Target, the bacterial addiction module toxin RelE: MVGAVEYKASVASDLRRLERRAALRVLATIERALGTRGRQGEALGGEFAGLYRLRAGDYRVIYARTDRGYLVLRIAHRGEVYRDAPRRPG

Starting design, an 88-residue minibinder: SEDRDWRALAELLERVRGDPELYQALLQAQASDASDEEVAERLVAVAVAIGLPEVRRAYVERRRAGMSPLEAFLEALAEVFEELRRRQ

The site is a largely helical face of RelE, where hydrophobic L15, A23, L24 and L27 lie among charged R16, R20, R21, R25, E31 and R32. The binder meets it mainly through helices 1 and 2, with further contacts from the following loop and helices 3 and 5. All structures and outcomes here are computed, and none is measured.

Each round mutates the working design, the best binder so far. Mutations always refer to the binder.

## Round 1: W6L+S32T

Binder W6, in helix 1, rests against target A12, L15, R20, A23, L24 and L27, while the binder's loop residue S32 grazes target R21 and R25. The takeaway for W6L+S32T is that predicted binding deteriorates sharply. No reliable complex emerges. Losing the broad tryptophan ring is a plausible cause, though the two mutations are not separated.

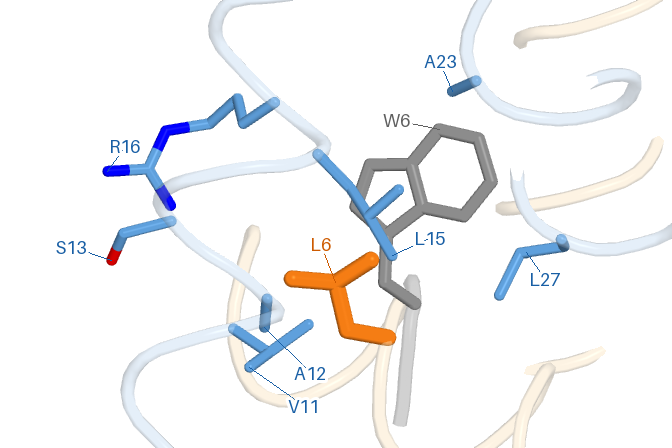
W6L laid onto the earlier pose, with the old side chain gray, the new one orange and target residues, including A12, L15 and L27, blue. The close-ups each come from a single predicted structure, whose polar contacts are dashed; the text counts only contacts that most of the models share.

## Round 2: W6L+S32V

The same replacement of W6 is paired with valine at the binder's lightly contacting S32. Predicted engagement of the target wanes severely. The binder again has no dependable placement, and suspicion falls on the shared W6L mutation.

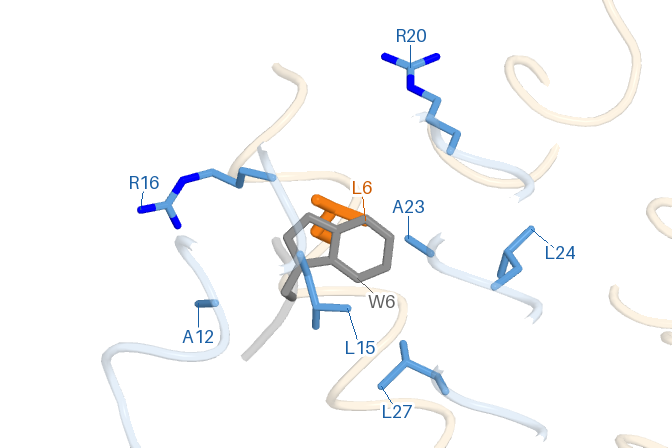
W6L among target residues including L15, R20, L24 and L27.

## Round 3: D5W+L13Q

In binder helix 1, D5 has no stable contact and L13 lies against target E31. The binding outlook for D5W+L13Q is likely strongly positive, and it becomes the working design.

The new W5 packs against target R20, and Q13 hydrogen-bonds to target E31. Binder Q30 and S32 also gain hydrogen bonds, while a few other contacts lapse. An aromatic ring suits arginine's flat surface and an amide suits a carboxylate, so either mutation could contribute.

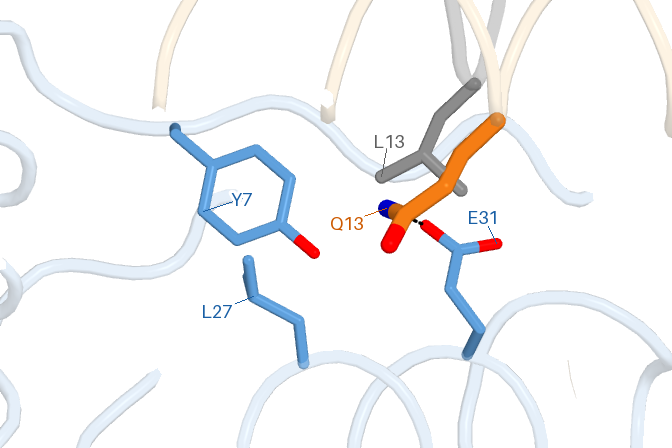
L13Q beside target Y7, L27 and E31.

## Round 4: D36Q

Binder D36, in helix 3, forms a salt bridge with target R21. Modelled with the target, D36Q appears to be a much weaker binder. Its pose is uncertain, but a neutral amide probably cannot replace the charge pairing with this arginine.

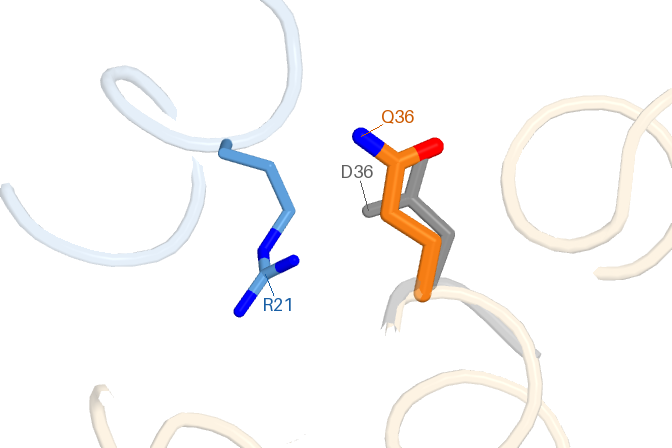
D36Q superimposed on the earlier pose, near target R21.

## Round 5: D3Q+Y23T

Binder D3, in helix 1, touches target A12. Binder Y23, in helix 2, hydrogen-bonds to target E31 and contacts target T36. With D3Q+Y23T, predicted binding deteriorates greatly, and no clear binding mode remains. Threonine may be too short to reach the glutamate, and D3Q removes a charge near an arginine-rich surface, but their shares are unknown.

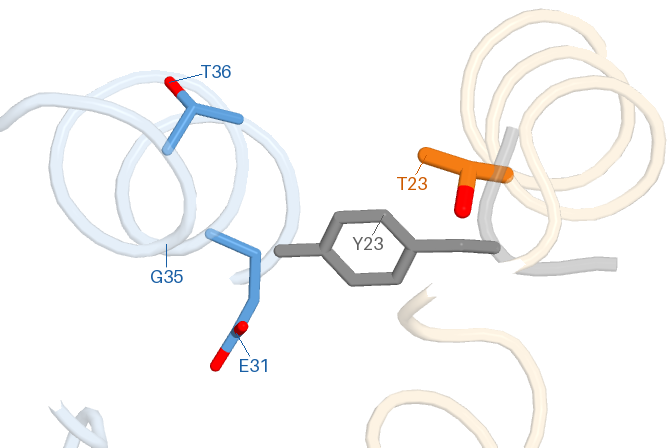
Y23T with target E31, G35 and T36.

## Round 6: R17Y

Binder R17, in helix 1, pairs its charge with target E31. Computed engagement by the R17Y variant falls steeply. There is no trustworthy pose to explain why, although a bulky, rigid ring may fit poorly here.

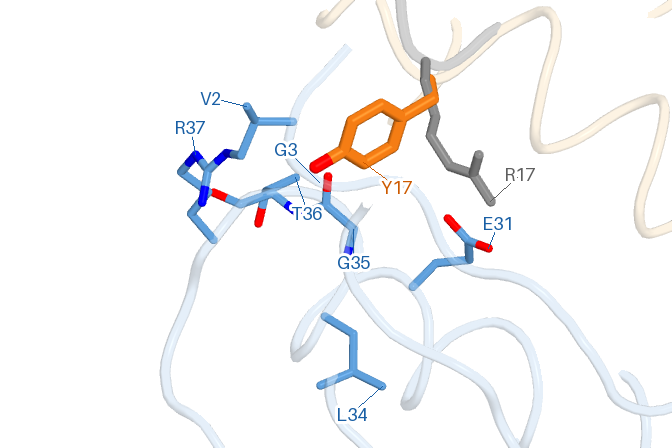
R17Y overlaid on the earlier pose, with target residues including E31, L34 and T36.

## Round 7: W6L+Q30L

Binder W6 covers target L15, R20, A23, L24 and L27. Binder Q30, in helix 2, touches target L24 and A28 and hydrogen-bonds to the former's backbone. The predicted outlook for W6L+Q30L is strongly negative.

The new L6 contacts target Y7, A12, L15 and L27, losing touch with the rest of the tryptophan's patch. Binder L30 keeps the packing without the hydrogen bond, and binder Q13 loses its bond to target E31. Poorer coverage of the patch may explain part of the drop.

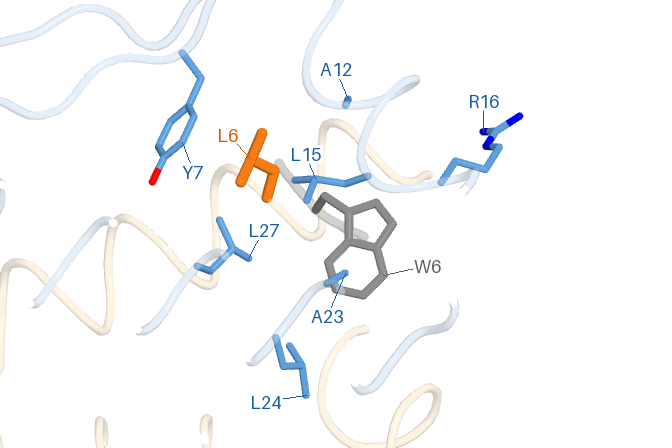
W6L with target residues including Y7, A12, L15 and L27.

## Round 8: W5D+Q30L

Binder W5, which lies against target R20, reverts to aspartate, and leucine again replaces Q30 beside target L24. The modelled variant seems a far weaker binder. The restored D5 makes no lasting contact and L30 cannot form the side-chain hydrogen bond, while binder L27 loses its packing against target A28 and R32. Either mutation could be responsible.

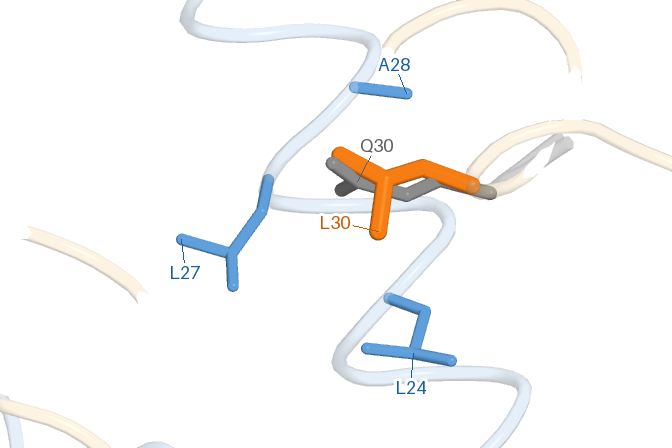
Q30L next to target L24, L27 and A28.

## Round 9: S1E+A34R

The binder's terminal S1 has no persistent contact, whereas its loop residue A34 makes a backbone hydrogen bond to target R21. The upshot for S1E+A34R is a large loss of predicted binding. The complex cannot be placed with confidence. Repulsion between the new arginine and target R21 is one possible reason.

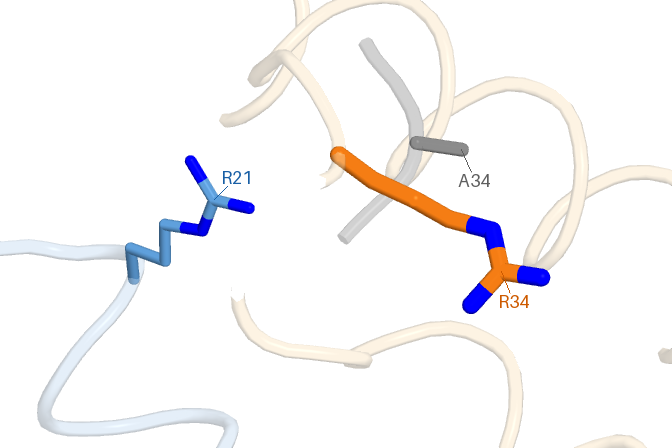
A34R near target R21.

## Round 10: W6D+Q30M

Binder W6 spans the hydrophobic patch, and binder Q30 bonds to the backbone of target L24. Expected engagement by W6D+Q30M wanes drastically. The model settles on no convincing arrangement, plausibly because a small, charged aspartate is ill suited to a leucine-rich surface.

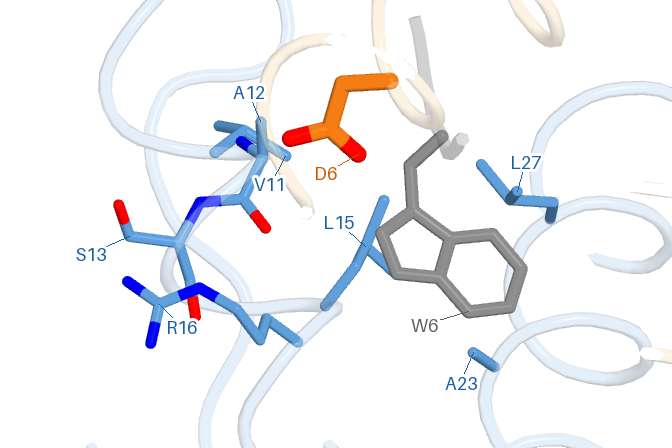
W6D laid onto the earlier pose, near target A12, L15, A23 and L27.

## Round 11: D3Y+Q30W

Aromatic rings replace binder D3, which touches target A12, and binder Q30, which sits against target L24 and A28. The computed binding outlook is very poor. No reliable contacts are available to explain it, though crowding at position 30 or the lost charge at position 3 could contribute.

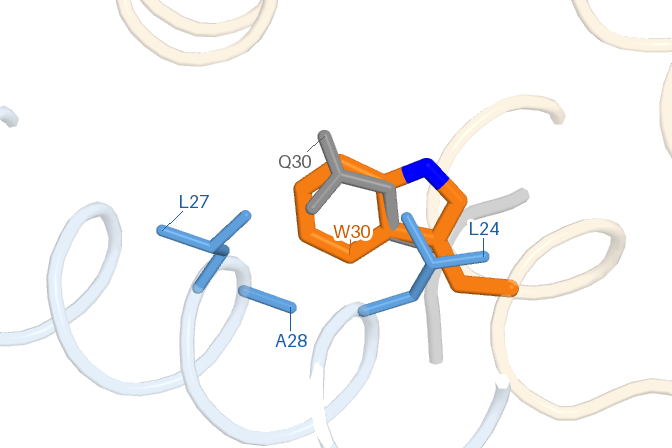
Q30W beside target L24, L27 and A28.

## Round 12: Y23R+Q28D

In binder helix 2, Y23 hydrogen-bonds to target E31, and Q28 only brushes target R32. Modelled in complex, Y23R+Q28D is seemingly a stronger binder, and both mutations join the working design.

The new R23 keeps the bond to the backbone of target E31 and forms a salt bridge with its side chain, while D28 pairs with target R32. Binder Q13 shifts its hydrogen bond to the backbone of target L27. Better charge matching probably helps, through one mutation or both.

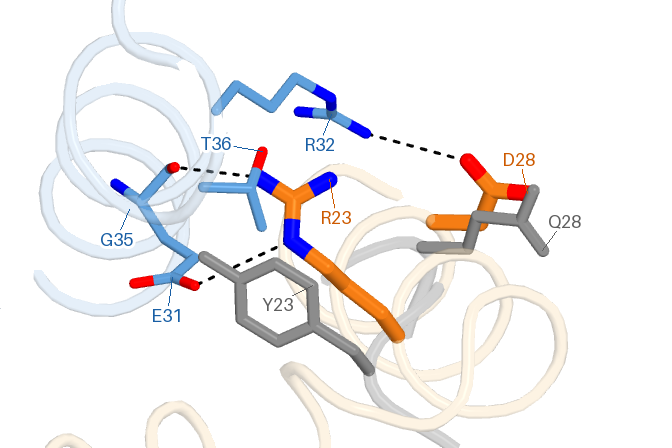
Y23R+Q28D with target E31, R32, G35 and T36.

## Round 13: E71D

Binder E71, in helix 5, forms a salt bridge with target R20. The takeaway for E71D is that predicted binding holds about steady, so the working design keeps glutamate. Aspartate preserves the bridge, suggesting that either length of acid serves.

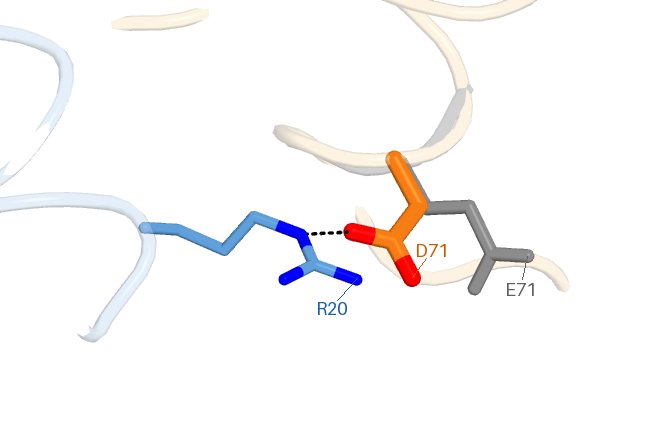
E71D beside target R20.

## Round 14: A10L

Binder A10, in helix 1, touches target Y7. Predicted engagement by the A10L variant intensifies, and the mutation is carried forward. Leucine reaches both Y7 and L27 on the target, probably filling hydrophobic space that alanine leaves open. Elsewhere, binder D3 gains a hydrogen bond to target S13, while binder R23 loses its salt bridge.

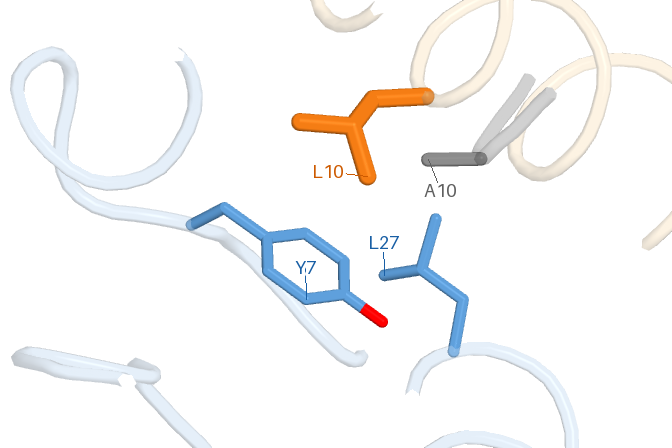
A10L with target Y7 and L27.

## Round 15: W6L

Binder W6 now contacts target A12, L15, R16, R20, A23 and L24. The binding outlook for W6L alone is likely negative, so tryptophan stays. Leucine reaches only target A12, L15 and L27, and binder D3 loses its hold on target S13. This isolated mutation suggests that the ring's breadth matters beyond simple hydrophobicity.

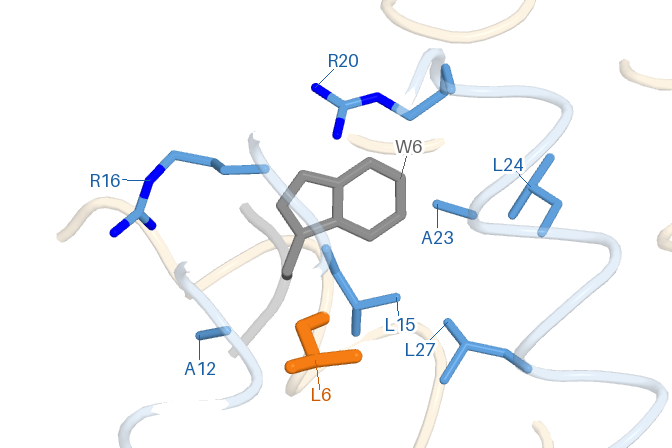
W6L amid target residues including A12, L15, R20 and L24.

## Round 16: Q30M+E71D

Binder Q30 bonds to the backbone of target L24, and binder E71 pairs with target R20. The modelled Q30M+E71D variant seems little different as a binder and is not retained. Methionine lies against target L24, L27 and A28, and aspartate keeps the salt bridge. Added packing may offset the lost hydrogen bond.

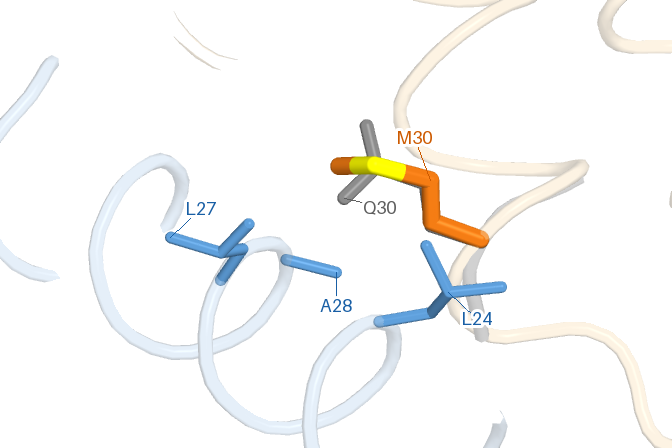
Q30M against target L24, L27 and A28.

## Round 17: L9F+L27F

Binder L9, in helix 1, touches target L27. The binder's own L27, in helix 2, meets target A28, E31 and R32. With L9F+L27F, predicted binding stays roughly level, and both leucines remain in the working design. The new F9 adds contact with target L24, while F27 gives up target E31. Both positions appear to accept a larger hydrophobic group, with no net benefit together.

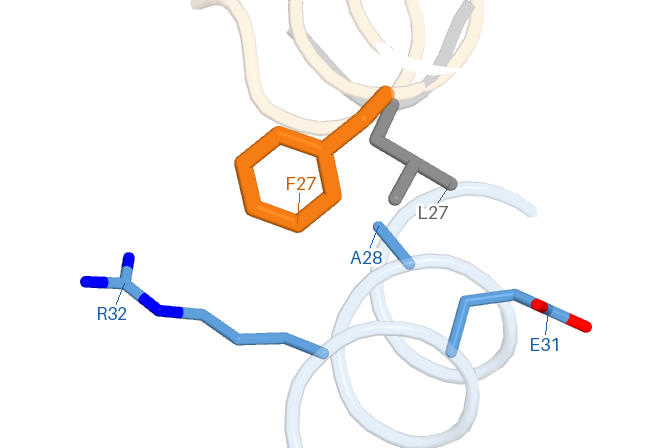
L27F near target A28, E31 and R32.

## Round 18: R17I+D33Q

Binder R17 bonds to the backbone of target V5 and pairs with target E31, while D33 in the binder's loop pairs with target R25. Computed engagement by R17I+D33Q persists essentially unchanged, and the variant is not adopted.

Isoleucine has no stable contact, and glutamine only grazes target R21. Binder R23 regains its salt bridge with target E31, which may compensate.

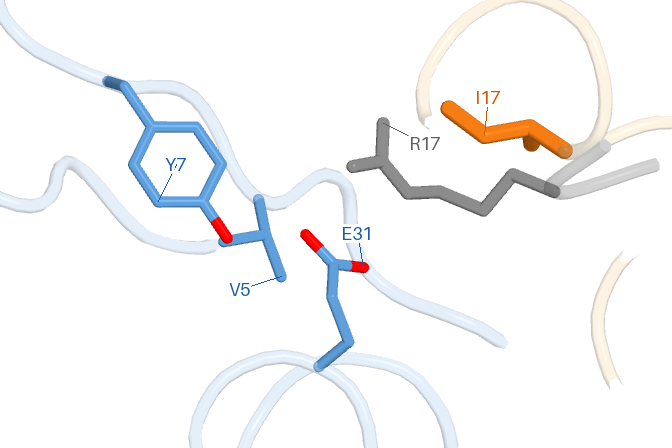
R17I with target V5, Y7 and E31.

## The final design and what the predictions favor

The best design carries D5W+A10L+L13Q+Y23R+Q28D and is predicted to bind far better than the start: SEDRWWRALLELQERVRGDPELRQALLDAQASDASDEEVAERLVAVAVAIGLPEVRRAYVERRRAGMSPLEAFLEALAEVFEELRRRQ

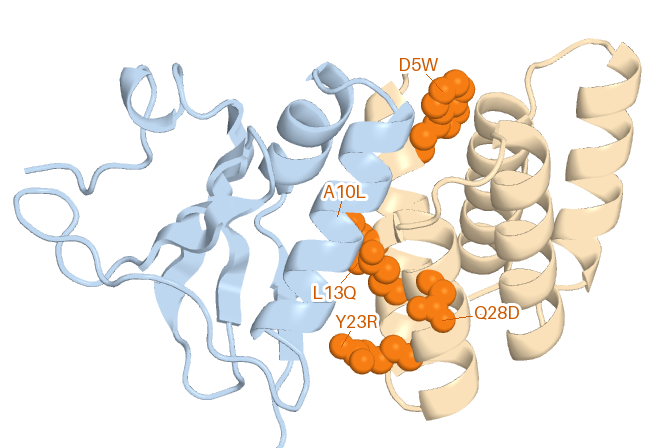
The whole final complex, with the target pale blue, the binder pale orange and side chains that differ from the start as orange spheres.

The predictions favor a hydrophobic center on binder helix 1, with a broad tryptophan at position 6 over target L15, A23 and L24, and leucine at position 10 against target Y7 and L27. Binder W5 against target R20 and Q13 against target E31 are favored as a pair.

Around this center, they favor complementary charges, most clearly binder D36 opposite target R21. Binder R23 and D28 jointly suit target E31 and R32, and either acid at position 71 serves target R20. In the combinations tried, the binder tolerates F9, F27, M30, I17 and Q33, so not every salt bridge is essential.

The models argue against shrinking binder W6, neutralizing D36 or placing tyrosine at position 17. Replacing binder D3, or introducing Y23T, Q30L, Q30W or A34R, also looks risky, although that evidence comes only from paired mutations.